Target, protein MucA: MVEARVSAGFPSPAEDYAETYLSLDELVNVRAPSVYLVRAGGDSLNGVGIFDGDVLVVDRAAVANQGEVVIALVDGEFTAKLLSYDQDGRPMLLPANPAYPAIILQEGEQLEIWGVVTDNLHSLRRR

Starting minibinder: MEIELIQKINPDSEYYLDLDELREVKEEAEEEGKPVYVYREGDKLFVSTEEREDADELWVLSPLN

A model of the two together, with the target as the first chain:
């Protein structure tokens, strides 16, 4: 029992290839969606069509590019903002609402992007 | 913008949004000039170019560019 589980827990490259070329359970797990649904609160992204109460489709496997809406960790809190870069290539997190400030990362500060928002779900039940 | 996690989708869950299926429905919607809807029935999510008013929840999808 113990030997079998330990040996199976450290797979060889041949198992990885088999998963890639054949429809093995491990290949399915690697290709499983890394998608999360999050509810948006507030109005800082109204300018890009995201409103309070909308549901955002977030892809954690995507690479974030300039101009995309991202979920980022800032000061210990998750927030949704537009990803942008200044002339020196430093990341900035922008609102899509002039009532809110941009978040400009200083040298030595670290931007952690949790995922990229790919779609917005707007409820057909109006409030 | 504040966010709240509603649903975590993982490989062992039946309740998830399939990105390949979503892509196929988006292509169909563009070709036919129709909206893309997401709807929930019980613990499952579905995508379609047709509205289901009797679903438990119904959304219209807007891609972000």
């Amino acid at each position: 029992m113990v030997e079998a589980r330990v040996s199976a827990g450290f797979p060889s490259p041949a198992e990885d290839y088999a998963e890639t070329y054949l429809s093995l359970d491990e290949l399915v797990n690697v290709r499983a969606p890394s998608v999360y649904l999050v509810r948006a609160g507030g109005d800082s992204l109204n300018g890009v069509g995201i409103f309070d109460g909308d549901v955002l489709v977030v892809d954690r496997a995507a690479v974030a590019n300039q101009g995309e809406v991202v979920i980022a960790l800032v000061d210990g809190e998750f927030t949704a903002k537009l990803l942008s870069y200044d002339q020196d290539g430093r990341p900035m997190l922008l609102p899509a609402n002039p009532a809110y400030p941009a978040i400009i990362l200083q040298e030595g500060e670290q931007l952690e992007i949790w995922g990229v928002v790919t779609d917005n779900l707007h409820s057909l039940r109006r409030r | 913008m504040e966010i709240e996690l509603i649903q975590k989708i993982n490989p062992d869950s039946e309740y998830y949004l399939d990105l390949d299926e979503l892509r196929e429905v988006k292509e169909e919607a563009e070709e036919e000039g129709k909206p893309v809807y997401v709807y929930r029935e019980g613990d499952k999510l579905f995508v379609s170019t047709e509205e289901r008013e009797d679903a438990d929840e119904l959304w219209v999808l807007s891609p972000l560019n």

All structures and binding effects described here were predicted by computation, and none was measured in a laboratory.

In the D12L+P63Y+L64R variant, predicted binding was far weaker than in the starting design, which remained the parent sequence. Binder L64 had rested against target residues including I50, V69 and V117, with a backbone hydrogen bond to target T118. Binder P63 had only grazed the target, and D12 had no lasting contact. The variant could not be placed reliably. Forcing a charged arginine into leucine's largely hydrophobic site was a plausible cause, though that mutation was not tested alone.

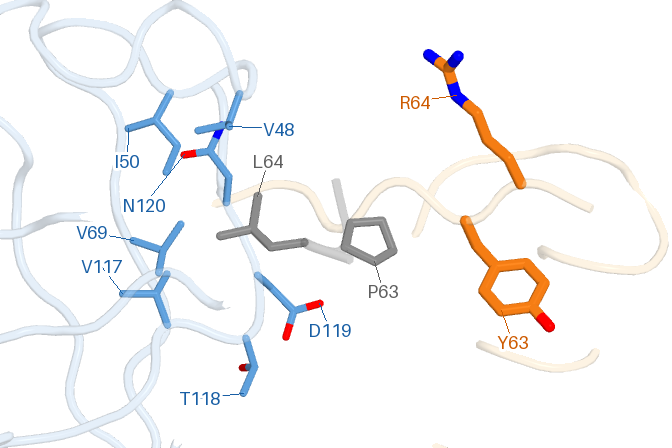
L64R and P63Y laid onto the earlier pose near target I50, V69 and V117 to N120, with old side chains gray, new ones orange and target residues blue. Only one of the repeated predictions is pictured each time, with dashes for its possible hydrogen bonds; the text counts only contacts that most of the models share.

The binder was next changed by L45K+L58P. A large predicted impairment followed, and the mutations were dropped. Binder L58 had met target L124 through both side-chain packing and a backbone hydrogen bond, whereas binder L45 had only brushed target L37. No dependable pose emerged. Proline lacks an amide hydrogen and fits poorly within strands, so it may have disrupted the backbone pairing.

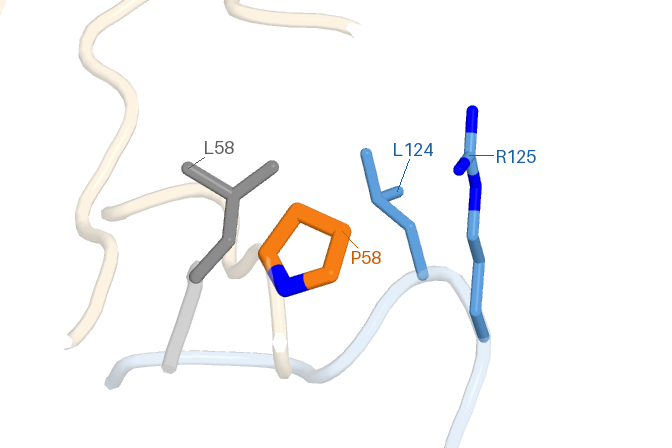
Binder L58P beside target L124 and R125.

Owing to K8R+V60Q, the modelled complex strengthened, and this variant became the parent sequence. Binder K8 had lain against target Y36, while R8 formed a salt bridge with target E15. Binder Q60 kept the backbone bond to target H122 and the contact with L124, but lost valine's packing against H122. Elsewhere, binder I3 reached target F10 and binder E53 gained a hydrogen bond to target R127. The salt bridge may have helped, but its share could not be separated.

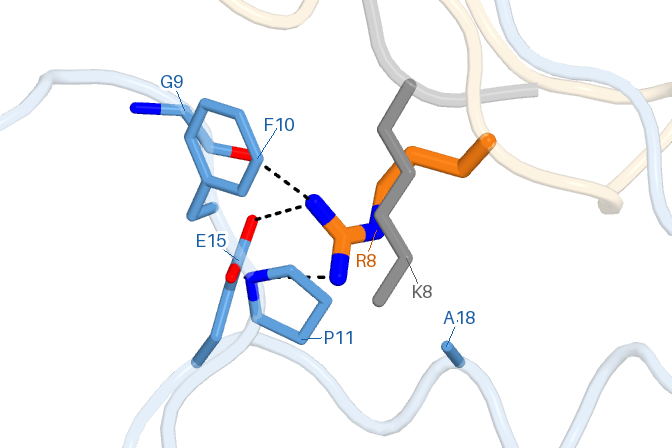
K8R near target F10, P11 and E15, with the old binder laid onto the new pose.

In the next step, E4Q+L17F+E57K rendered the binder far less sticky toward the target in the prediction, so the parent sequence stayed. Binder E57 had formed salt bridges with target R39 and R126, binder E4 had paired with the backbone of target R39, and binder L17 had touched target L37. The variant's placement was uncertain. A lysine facing those arginines would probably turn attraction into repulsion.

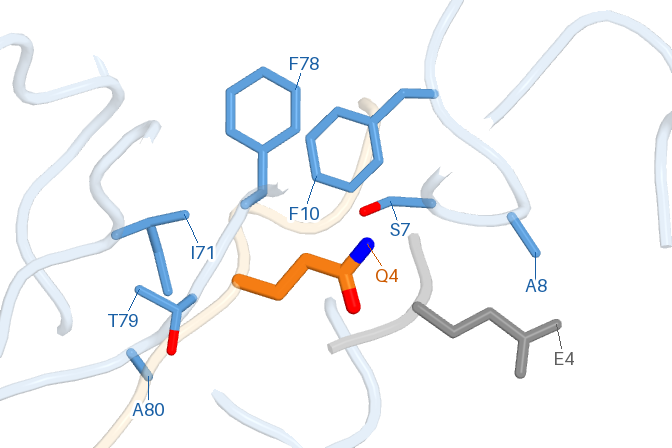
E4Q laid onto the earlier pose near target S7, A8 and F10.

Carrying E2S+L5F+N10S, the binder was about unchanged in predicted binding, and the parent sequence was kept. Binder S2 retained the backbone pairing with target G41 and added a hydrogen bond to it. Binder position 5 moved from target G9, F10 and Y36 to V38, F78 and W114, apparently trading one hydrophobic patch for another. Binder position 10 made no stable contact either way.

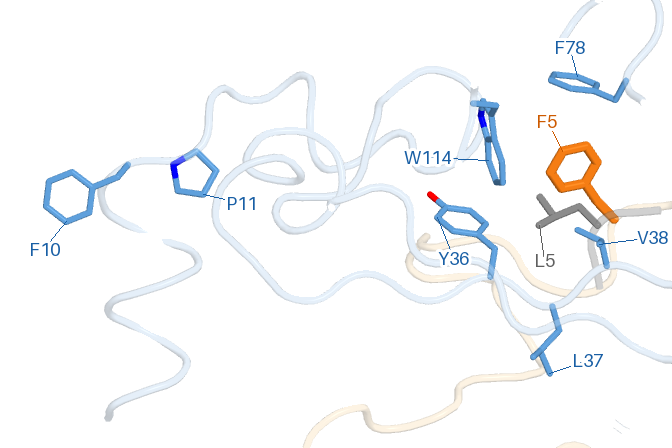
Binder L5F among target F10, Y36, V38, F78 and W114.

In the I3W+D56Y+L64N variant, the computed association was far weaker than in the parent sequence, which was retained. Binder I3 had nestled among target F10, V38, I71 and F78, binder D56 had bonded to the backbone of target R127, and binder L64 had lain along target V117 to N120. With no trustworthy pose, the cause remained open: tryptophan may have been too bulky for its pocket, or asparagine too polar to replace leucine.

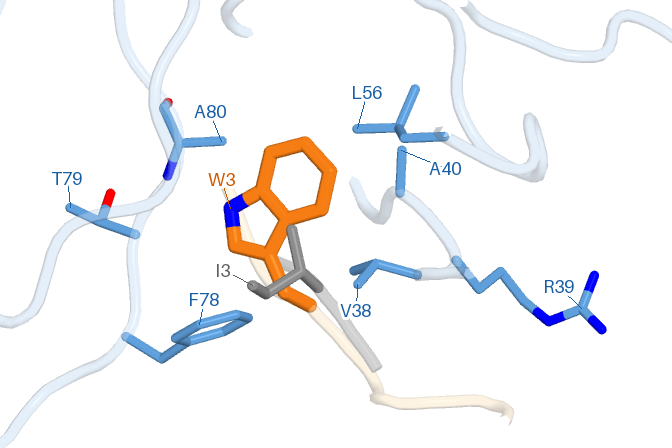
Binder I3W near target V38, F78 and A80.

The binder was then changed by E2K+L5I+R8K. No net effect on binding was predicted, and the parent sequence stood. Binder K2 kept the backbone bond to target G41, and binder I5 shifted to target V38 and W114. Binder K8 gave up the salt bridge with target E15 and returned to target Y36, suggesting that the bridge was dispensable or its loss was offset.

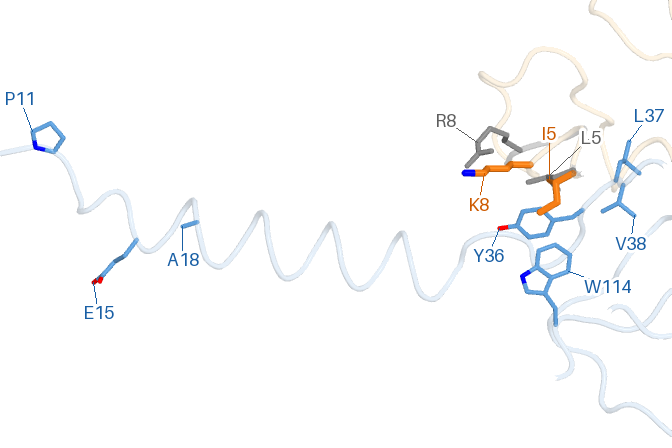
Binder L5I and R8K with target E15, Y36, V38 and W114.

Owing to L19I+E57A, the modelled complex weakened greatly, and the variant was set aside. Binder A57 lost glutamate's salt bridges with target R39 and R126. The binder also shifted on the target, its residue 19 meeting target L22 instead of V35. Together with the E57K variant, this pointed to a need for an acid at position 57, although neither step isolated it.

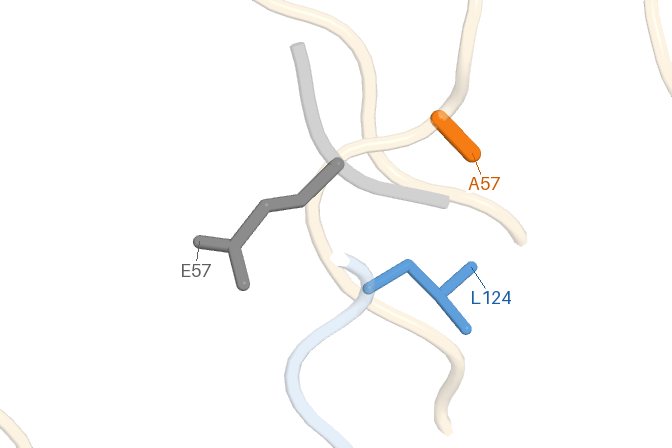
E57A near target L124, with the old binder laid onto the new pose.

In the following step, E4D+L19R+K26M lowered the binder's predicted affinity, and the mutations were not kept. Binder D4 still paired with the backbone of target R39, and binder R19 still touched target V35, but binder M26 could not reproduce lysine's salt bridge with target D119. That loss, or the new charge beside hydrophobic V35, could account for the decline.

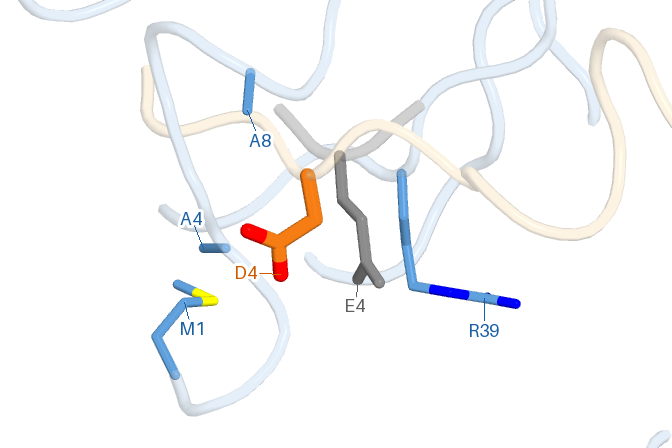
Binder E4D near target A4, A8 and R39.

Carrying I3L+I6L+P63E, the binder was improved in predicted binding and became the parent sequence. Binder L3 kept target F10, V38 and I71 as neighbours and exchanged F78 for T79 and A80. Binder L6 held its backbone bond to target L37 but no longer touched V38. Binder E63 sat near the like charge of target D119, which should be unfavorable. A better fit of the leucines may have outweighed this, but the contacts gave no clear explanation.

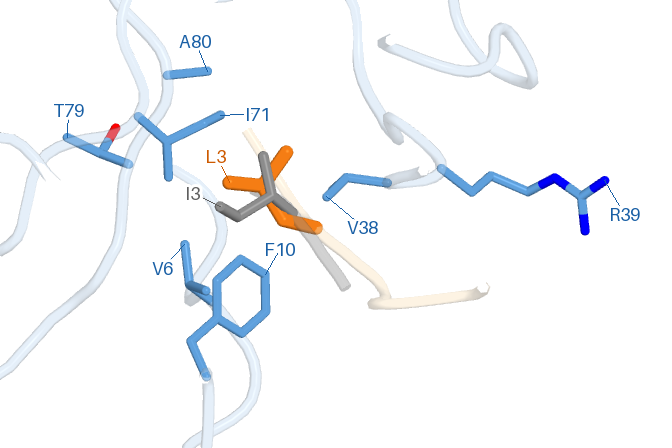
Binder I3L among target F10, V38, I71, T79 and A80.

In the E2Q+L5W variant, predicted binding was far weaker than in the parent sequence, which stayed in place. Binder Q2 met target G41 as before. Binder W5 left target F10, P11 and Y36 for V38, F78 and W114, while binder L3 lost target A80 and binder E53 and D56 lost their hydrogen bonds to target R127. Phenylalanine had reached the same patch without a net penalty, so tryptophan's extra bulk may have strained the interface.

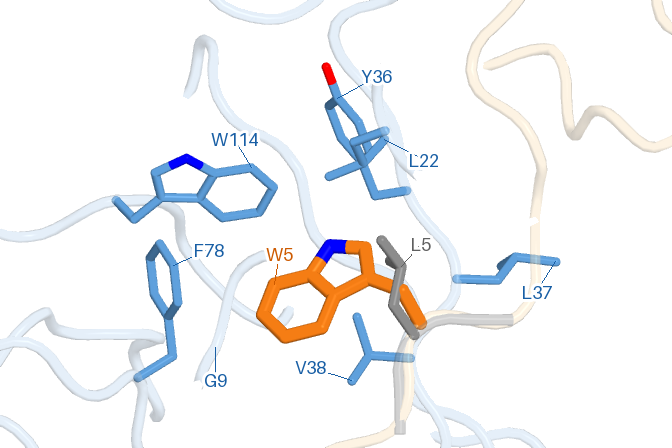
Binder L5W with target Y36, V38, F78 and W114.

The binder was changed by E2D+L5D+L17Q. Predicted binding was impaired, and the variant was discarded. Binder D2 kept its backbone bond to target G41, but binder D5 hardly met the target and Q17 lost the contact with target L37. The pose moved, and binder L6 lost its backbone bond to that same L37. Replacing both leucines with polar residues probably removed packing that had steadied the binder's first strand.

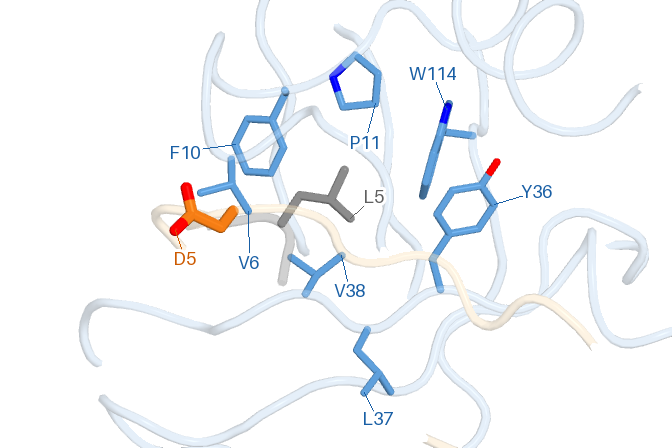
Binder L5D near target V6, F10, P11 and Y36.

Owing to Q7A+I9N+Q60I, the computed complex strengthened, giving a new parent sequence. Binder A7 gave up packing against target L37 but kept the backbone bond. Binder I9 had touched target D16, P33 and Y36, whereas N9 settled on target V35 and restored a backbone bond seen in the starting design. Binder I60 regained packing against target H122. Longer backbone pairing and isoleucine's preference for strands may both have contributed.

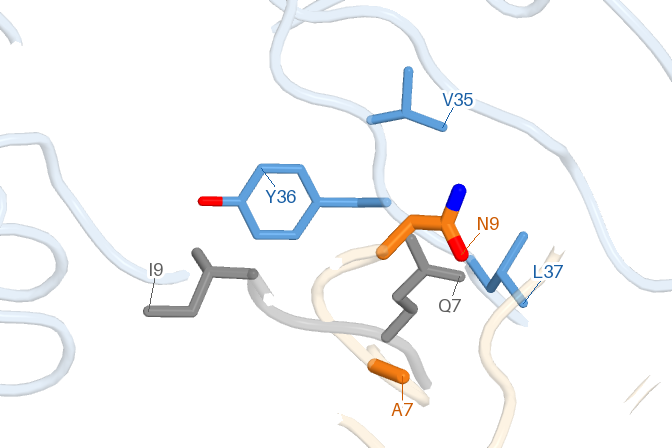
I9N and Q7A along target V35, Y36 and L37, with the old binder laid onto the new pose.

In the next step, M1Q+N9I+D43V left the binder less sticky toward the target in the model, and the parent sequence was kept. Binder M1 had tucked against target A40, G41, L45 and I50, while Q1 found no lasting partner. Binder I9 preserved the backbone bond to target V35, and binder position 43 still had no stable contact. Loss of methionine's hydrophobic packing was therefore the likeliest cause.

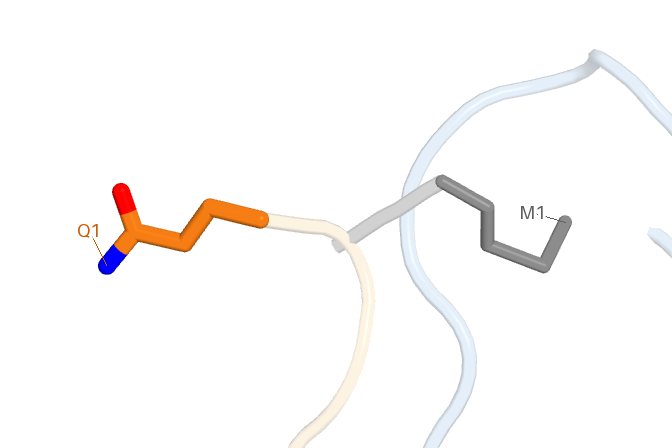
M1Q with the old binder laid onto the new pose and no target residue close enough to draw.

Carrying A7Q+R8K+I60E, the binder was impaired in predicted binding relative to the parent sequence and was not taken forward. Binder Q7 regained packing against target L37, and binder K8 lay on target Y36 as arginine had. Binder E60 kept its backbone bond to target H122 but lost the packing there, and nearby binder L58 lost its backbone bond to target R125. Since glutamine had been tolerated at position 60, the negative charge may have been the problem.

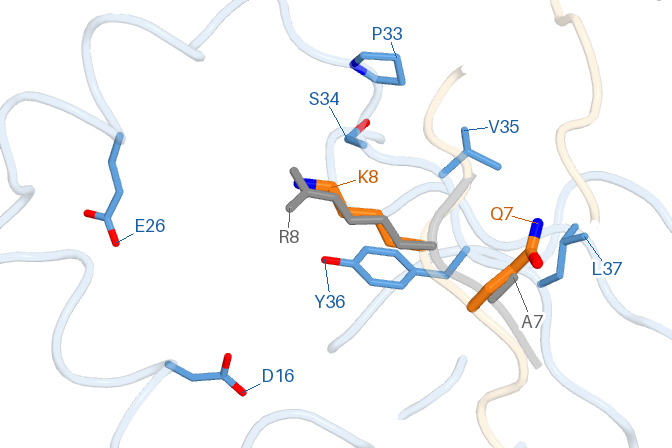
Binder R8K and A7Q beside target V35, Y36 and L37.

In the L5D+E14L+L58M variant, the modelled association was far weaker, so the parent sequence remained. Binder M58 kept its contacts with target L124 but lost the backbone bond to R125, and binder position 14 had no steady partner before or after. Binder D5 and R8 both lost target Y36, and binder N9 lost its backbone bond to target V35. As in the earlier L5D variant, the first strand loosened, which implicated the aspartate.

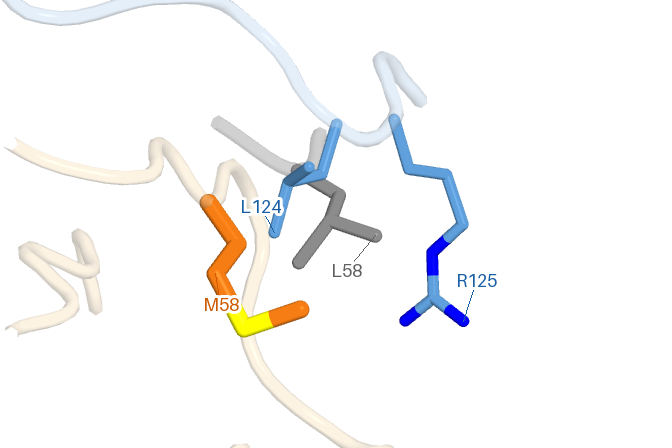
Binder L58M beside target L124 and R125.

The binder was changed by L3V+L61V. A predicted impairment followed, and neither mutation was kept. Binder V3 touched target F10, V38 and F78 but no longer reached I71, T79 or A80. Binder V61 only skimmed target D119 and L121, where leucine had packed. Valine seemed too short at one or both sites.

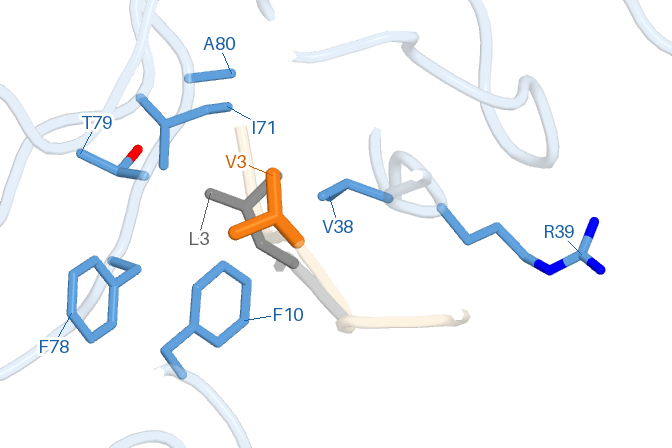
Binder L3V among target F10, V38, I71, F78 and A80.

The best design overall arose from K8R+V60Q, then I3L+I6L+P63E, then Q7A+I9N+Q60I. It was predicted to bind far better than the starting design, with a confidently modelled interface.

Final sequence: MELELLARNNPDSEYYLDLDELREVKEEAEEEGKPVYVYREGDKLFVSTEEREDADELWILSELN

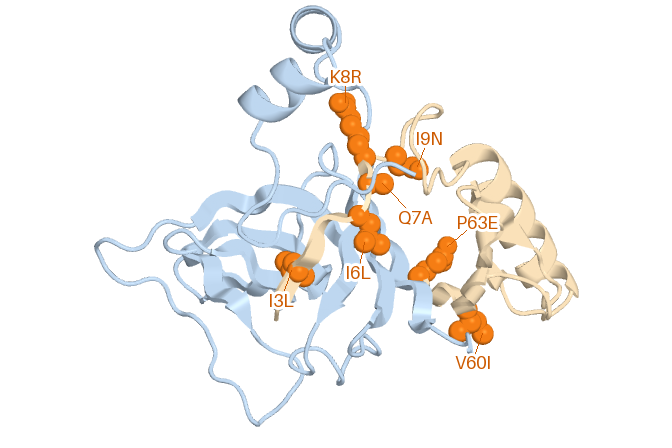
The whole final complex, with the target pale blue, the binder pale orange and side chains that differ from the start as orange spheres.

The predictions favored a binder that paired backbone to backbone with two stretches of MucA: binder residues 2 to 9 along target G41 to V35, and binder residues 58 to 64 along target R125 to T118. Medium-sized hydrophobic side chains supported both. In the first stretch, these were binder M1 near target L45 and I50, binder L3 among target V38, I71 and F78, and binder L6 against target L37 and V55. Binder position 5 accepted leucine, isoleucine or phenylalanine, while positions 2, 7 and 9 appeared to work mainly through their backbones. In the second stretch, the preferred binder residues were L58, W59, I60, L61 and L64, although W59 was never varied. The favored charges were binder K26 facing target D119 and binder E57, which reached target R39 and R126 in an intermediate design.

The predictions disfavored variants with tryptophan at binder position 3 or 5, aspartate at 5, valine at 3 and 61, proline at 58, glutamate at 60, polar replacements at 1 or 64, or loss of the original charge at 26 or 57. Because every step combined mutations, these single-position preferences remained inferences.